Substitutions in a minibinder against a DUF2325 domain

The target is a DUF2325 domain-containing protein from Myxococcota.

Target sequence: MPPSKSAEPSTVLLLGGKGGLLRHYRDAVEEQGYKLRYFEKRLPSNQRRTLGKVALVVVMVNMMSHALLNQAREAADEGASVVYLKTASVSALRDALSRRA

Starting binder, the first reference: MSEEYVKSIIKHFIKEEMKKYGKKSNEMFNRVIDLVVVYIVLHSDGDEKVFTSADYKKIRELVREGLKQ

Predicted starting complex, target first:
């Protein structure tokens, strides 16, 4: 049996931002072939192990939660890059993702 | 970003954290890393700043060194 190749899209973990833009954030992430996991204000510790392989973390720095920053740092320890955006705009997210595509 | 710039930011936040909490700890170590990263982001040009895993490893090493004095 040959080893199967991975068919699952990698996950983008998006932290902060504006929850009302979630559908637009998801569209931007999925346009690049990623899955979105989104947490606006906190990531409960019991959900952290359910994230799977995180390829990229995007932090919208209009929020200053140490809990969210902990998540970015832990993902970086496991190999993910962390992109910090100064705005919560969908266009900034889209641009950052296309630069990494 | 130069290593000297990052070291100066680290020294600043270690000093501030020592004033506030009085003792070194793993929590302080992690807080300093987070504060340094956010400071660099907020004082950088442009709308985004990228930190790779290697960037985080370097910052972690520099903070650890700064805490040893």

All structures and outcomes here are computed predictions, not experimental measurements.

Step 1. Is the L35D variant a stronger binder than the reference? Prediction: yes, stronger. In the binder's second helix, L35 has no lasting target contact, whereas D35 grazes target H66, and its neighbor D34 gains a hydrogen bond to that histidine. A polar side chain seems to suit this edge of the interface. L35D enters the reference.

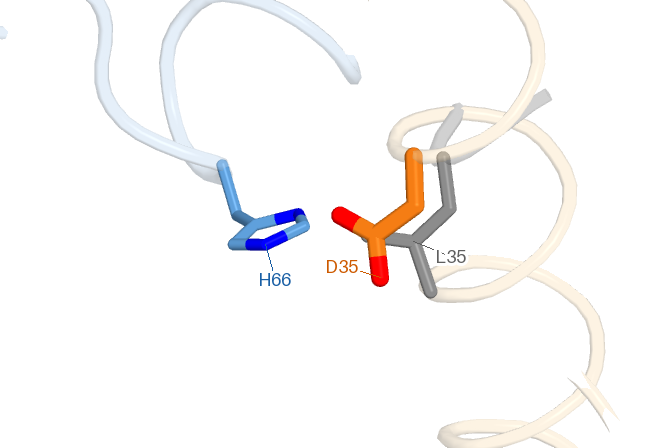
L35D beside target H66, with the old side chain gray, the new one orange and target residues blue. In every panel, a dashed line is a polar contact in that particular model; the text goes by what most predictions agree on, which may be fewer bonds.

Step 2. Would E48Y strengthen the binder's grip? Prediction: no, it weakens the grip greatly. E48, on the binder's strand, lies against target V83 and forms salt bridges with target R99 and R100. Tyrosine adds packing against target L85 and A96 and hydrogen-bonds to R99, but this apparently cannot replace the negative charge. The reference stands.

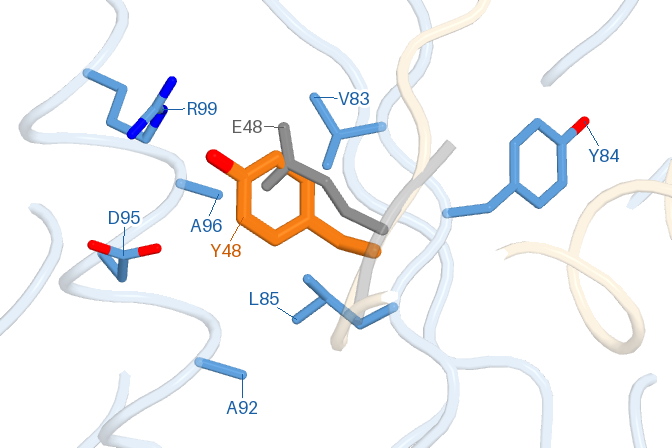
E48Y with target V83, L85, A96 and R99.

Step 3. Is D34N+V37I a poorer binder than the reference? Prediction: yes, far poorer. In the second helix, N34 gives up the salt bridge to target R73 and gains a hydrogen bond to target N70. The larger I37 keeps valine's contact with target Y84 and also reaches R73. Lost charge or crowding could be responsible; this step cannot separate them. Neither is kept.

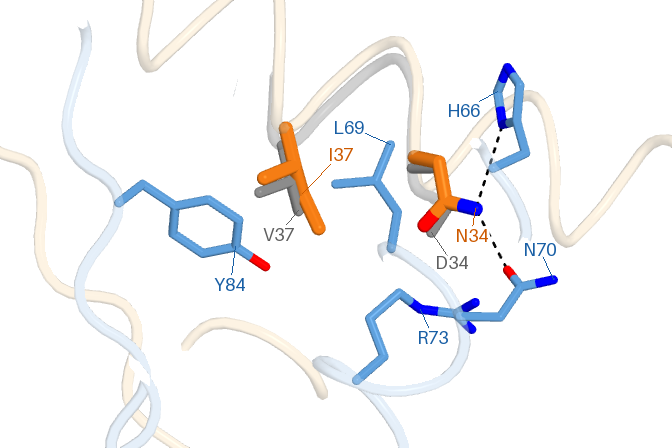
D34N+V37I with target H66, L69, N70, R73 and Y84.

Step 4. How does D35Q+V50Y+R60K affect affinity? Prediction: it is affinity-reducing. Q35 drifts from target H66, and binder D34 loses its hydrogen bond there, undoing the gains of step 1. On the strand, Y50 extends beyond target V83 to S81 and R100. In the third helix, K60 preserves the salt bridge to target D77. Losing D35 is a plausible but untested cause. The reference stands.

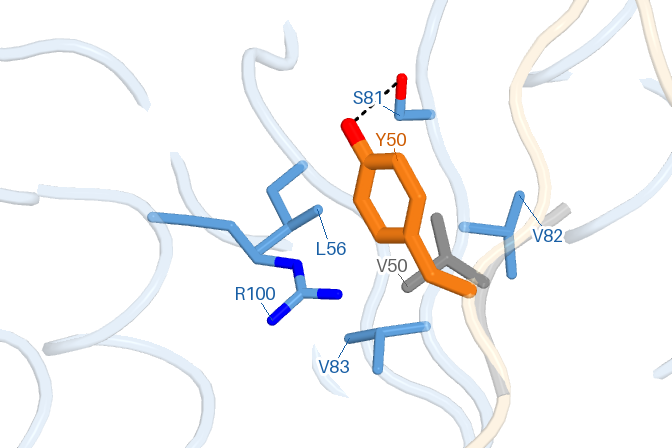
V50Y with target S81, V83 and R100.

Step 5. Is N30W+E48I a stronger binder? Prediction: no, it is much weaker. W30, in the second helix, rests against target R73 as asparagine did, while binder I33 loses its contact there. I48 makes nonpolar contacts around target L85 and A96 but cannot form the arginine salt bridges. That echoes step 2, though tryptophan may share the blame. Both are dropped.

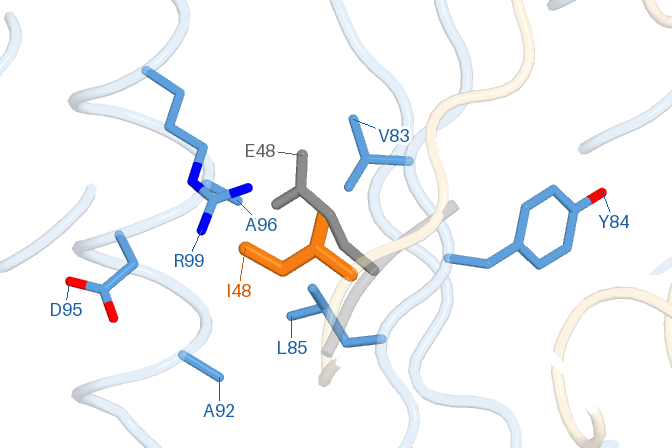
E48I with target L85, D95, A96 and R99.

Step 6. Would D45T tighten the grip? Prediction: no, it loosens it. In the loop before the binder's strand, both aspartate and threonine only brush target K86, so the contacts do not explain the result. Longer-range attraction between aspartate and lysine may matter. D45 stays.

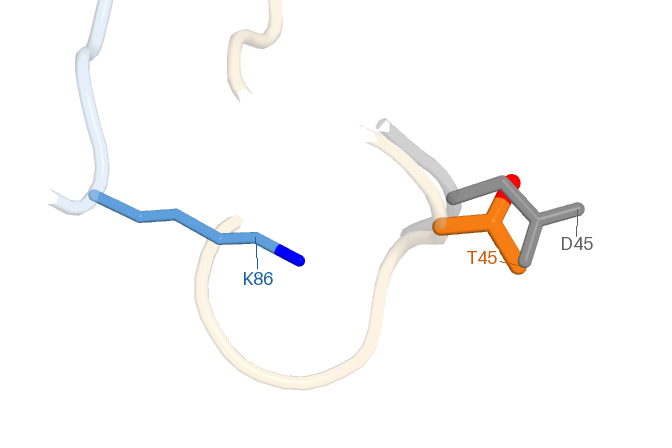
D45T beside target K86.

Step 7. Is R31F+I33F+E48Q a poorer binder than the reference? Prediction: yes, much poorer. The helical phenylalanines retain the old contacts, F31 with target H66 and F33 with target R73. Q48 has nearly glutamate's shape but no charge, and the salt bridges disappear. Charge again looks important, although the added rings confound the comparison. None is kept.

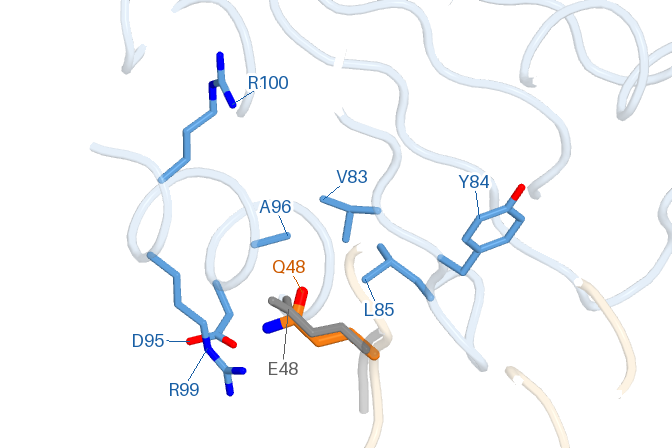
E48Q with target V83, L85, R99 and R100.

Step 8. What is the effect of D34N+L42M+K49L on affinity? Prediction: it is affinity-enhancing. N34 exchanges its salt bridge for a hydrogen bond to target R73, and also bonds to target H66 and N70. Near the end of the same helix, flexible M42 settles against target V61 and K86, which leucine only skimmed. L49 keeps the strand's backbone pairing with target Y84. No substitution earns the credit alone, but N34 is tolerated here, which casts suspicion on V37I in step 3. All three enter the reference.

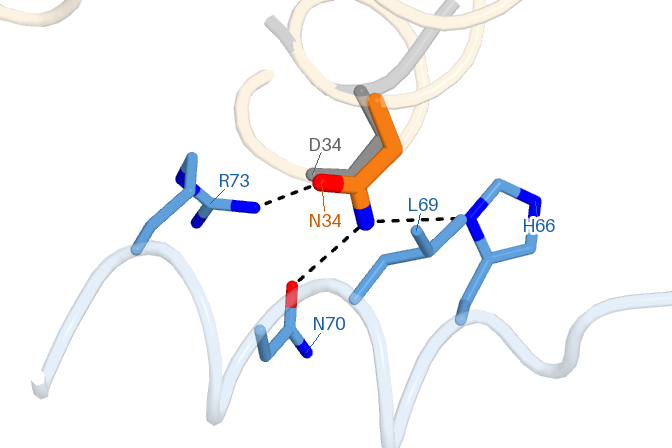
D34N with target H66, L69, N70 and R73.

Step 9. Is the I33V variant a stronger binder? Prediction: no, it is far weaker. I33 lies against target R73, while valine, one carbon shorter, hardly reaches it. Arginine's long side chain offers a packing surface as well as a charge, and covering it appears important. I33 stays.

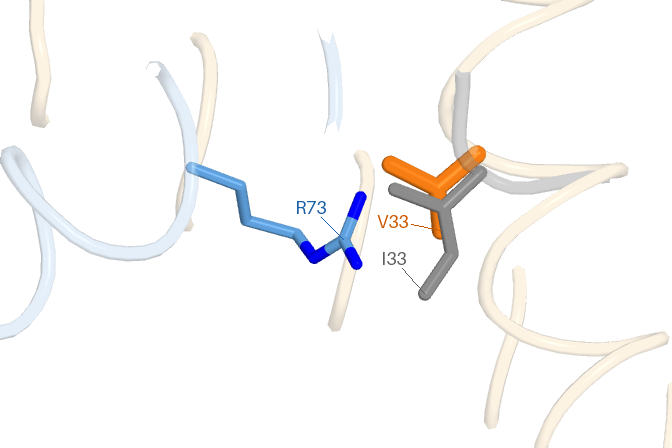
I33V beside target R73.

Step 10. Would E48S+S53P strengthen the grip? Prediction: no, it weakens it. Short, neutral S48 loses the salt bridges and scarcely meets the target. P53, in the third helix, gains contacts with target G79, A80 and S81. The drop is milder than with earlier replacements of E48, perhaps because proline compensates or serine adds no bulk. The reference stands.

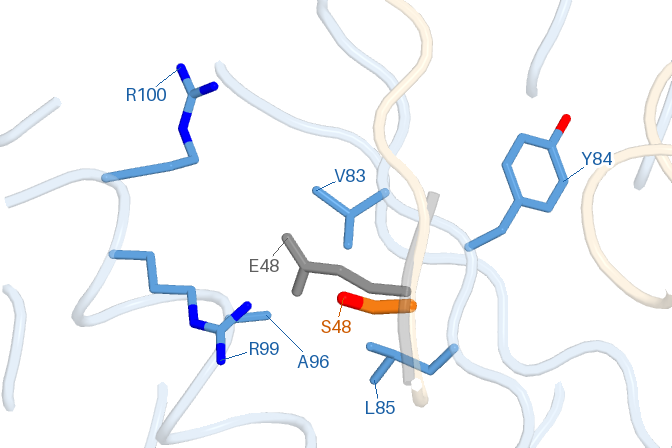
E48S with target V83, L85, R99 and R100.

Step 11. Is R31M+I33L+F51M a poorer binder than the reference? Prediction: yes, considerably poorer. M31 still meets target H66, and L33 target R73. On the strand, M51 retains the backbone pairing with target V82 and the packing against target Y84. Unchanged partners leave the loss unexplained, though the fit of an aromatic ring or isoleucine's branching may count. None is kept.

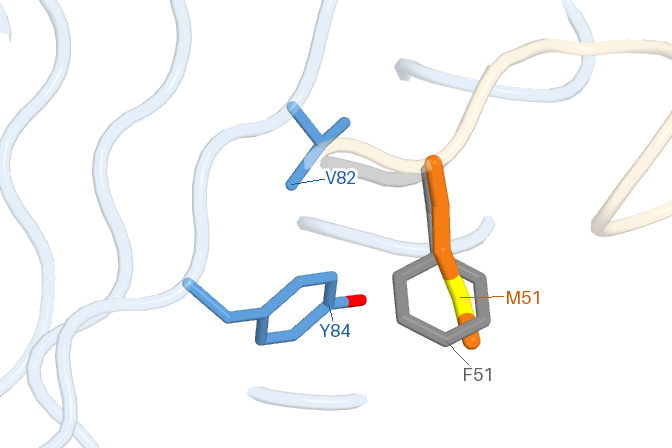
F51M with target V82 and Y84.

Step 12. Where does N30Q+R31L+Y56F leave affinity? Prediction: it is strongly affinity-reducing. Q30 keeps the hydrogen bond to target R73, and L31 the contact with target H66. In the third helix, F56 still nestles among target R73, A76, V82 and Y84, but lacks the hydroxyl that bonded to Y84. That bond is a likely contributor, as may be the removal of binder R31. The reference stands.

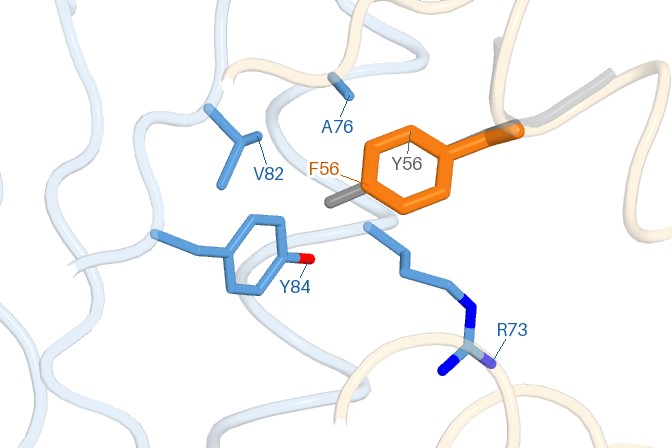
Y56F with target R73, A76, V82 and Y84.

Step 13. Is M42L+G46K+Y56L a stronger binder? Prediction: no, it is much weaker. L42 keeps target V61 but loses target K86. In the loop, K46 forfeits glycine's backbone hydrogen bond to K86 and brings a like charge near it. L56 retains only target V82 of tyrosine's partners. Any of these losses could matter, and small gains elsewhere do not offset them. All are dropped.

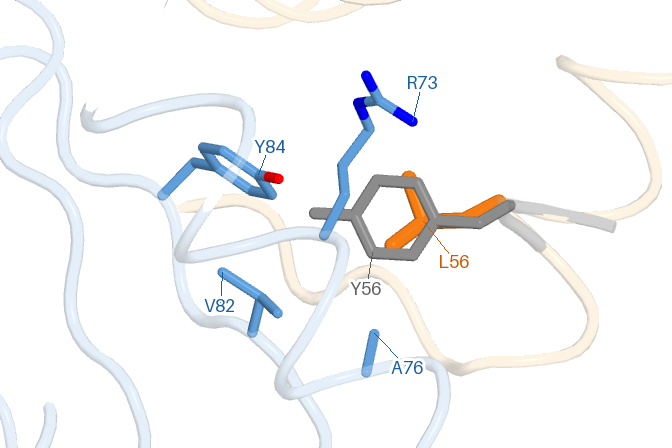
Y56L with target R73, A76, V82 and Y84.

Step 14. Would E48Y strengthen the grip of the current reference? Prediction: no, it weakens it sharply. Y48 lies against target V83, L85 and A96, without the salt bridges to R99 and R100. The same result in a second background supports a need for negative charge here. E48 stays.

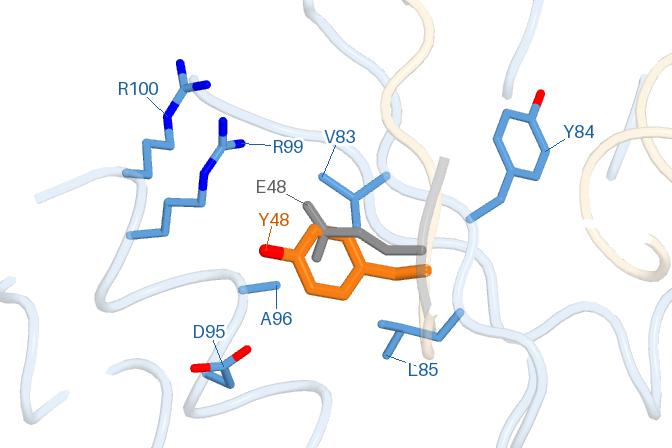
E48Y with target V83, L85, A96, R99 and R100.

Step 15. Is G46S+R60E a poorer binder than the reference? Prediction: no, it is a better binder. S46 preserves the loop's backbone hydrogen bond to target K86. R60 paired with target D77 but sat close to the positive target R73; E60 instead forms a salt bridge with R73, while binder N34 loses its hydrogen bond there. Turning repulsion into attraction probably helps, though serine's share is unknown. Both enter the reference.

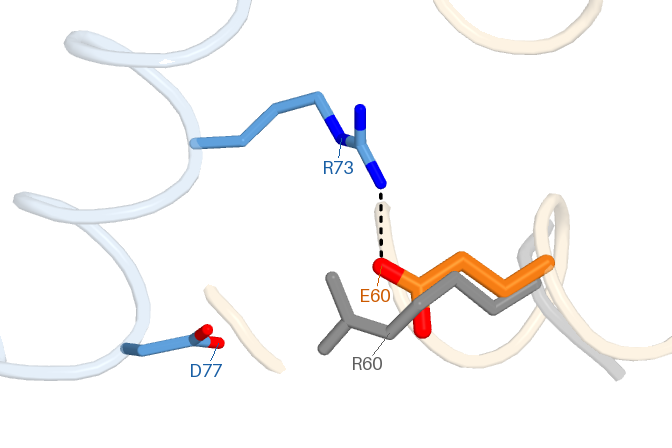
R60E with target R73 and D77.

Step 16. How does I33L+M42R+S53D affect affinity? Prediction: it is strongly affinity-reducing. L33 still meets target R73, but R42 loses methionine's packing on target V61 and puts a positive charge near target K86. D53 makes no lasting contact. Hydrogen bonds from binder N34 to target H66 and from binder S46 to K86 also vanish. Arginine seems ill suited here, but its effect is not isolated. None is kept.

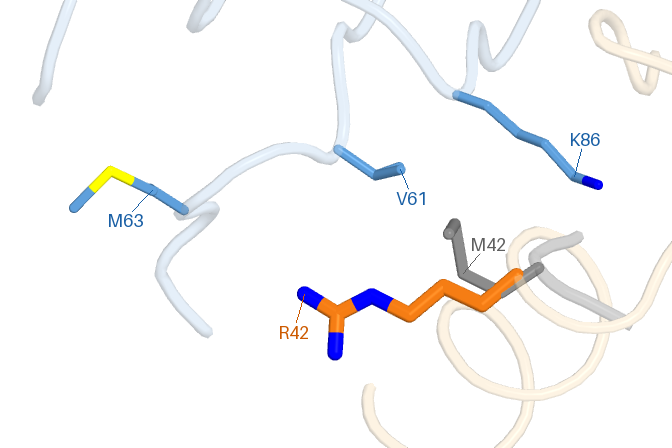
M42R with target V61, M63 and K86.

The best design comes from step 15. It carries D34N+L35D+L42M+G46S+K49L+R60E and is predicted to bind far better than the start, with a confidently modelled interface.

Final binder: MSEEYVKSIIKHFIKEEMKKYGKKSNEMFNRVINDVVVYIVMHSDSDELVFTSADYKKIEELVREGLKQ

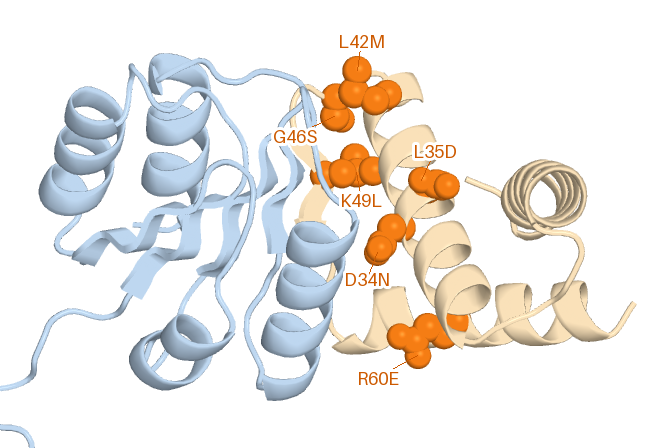
The final complex, with the target pale blue, the binder pale orange and side chains that differ from the start as orange spheres.

The predictions favor a binder whose residues 47, 49 and 51 pair through their backbone with target K86, Y84 and V82, beside helices that cover target H66, L69 and R73. Single substitutions give the firmest guidance: glutamate at binder position 48 for target R99 and R100, isoleucine at 33 against target R73, and aspartate at 35 and 45.

Combined substitutions suggest, less firmly, a hydrogen-bonding residue at binder position 34, valine at 37, methionine at 42, a small residue at 46, phenylalanine at 51, tyrosine with its hydroxyl at 56, and glutamate at 60. The predictions disfavor trading the charge of binder E48 for extra packing or shortening binder I33, and probably also placing positive charges near target R73 or K86.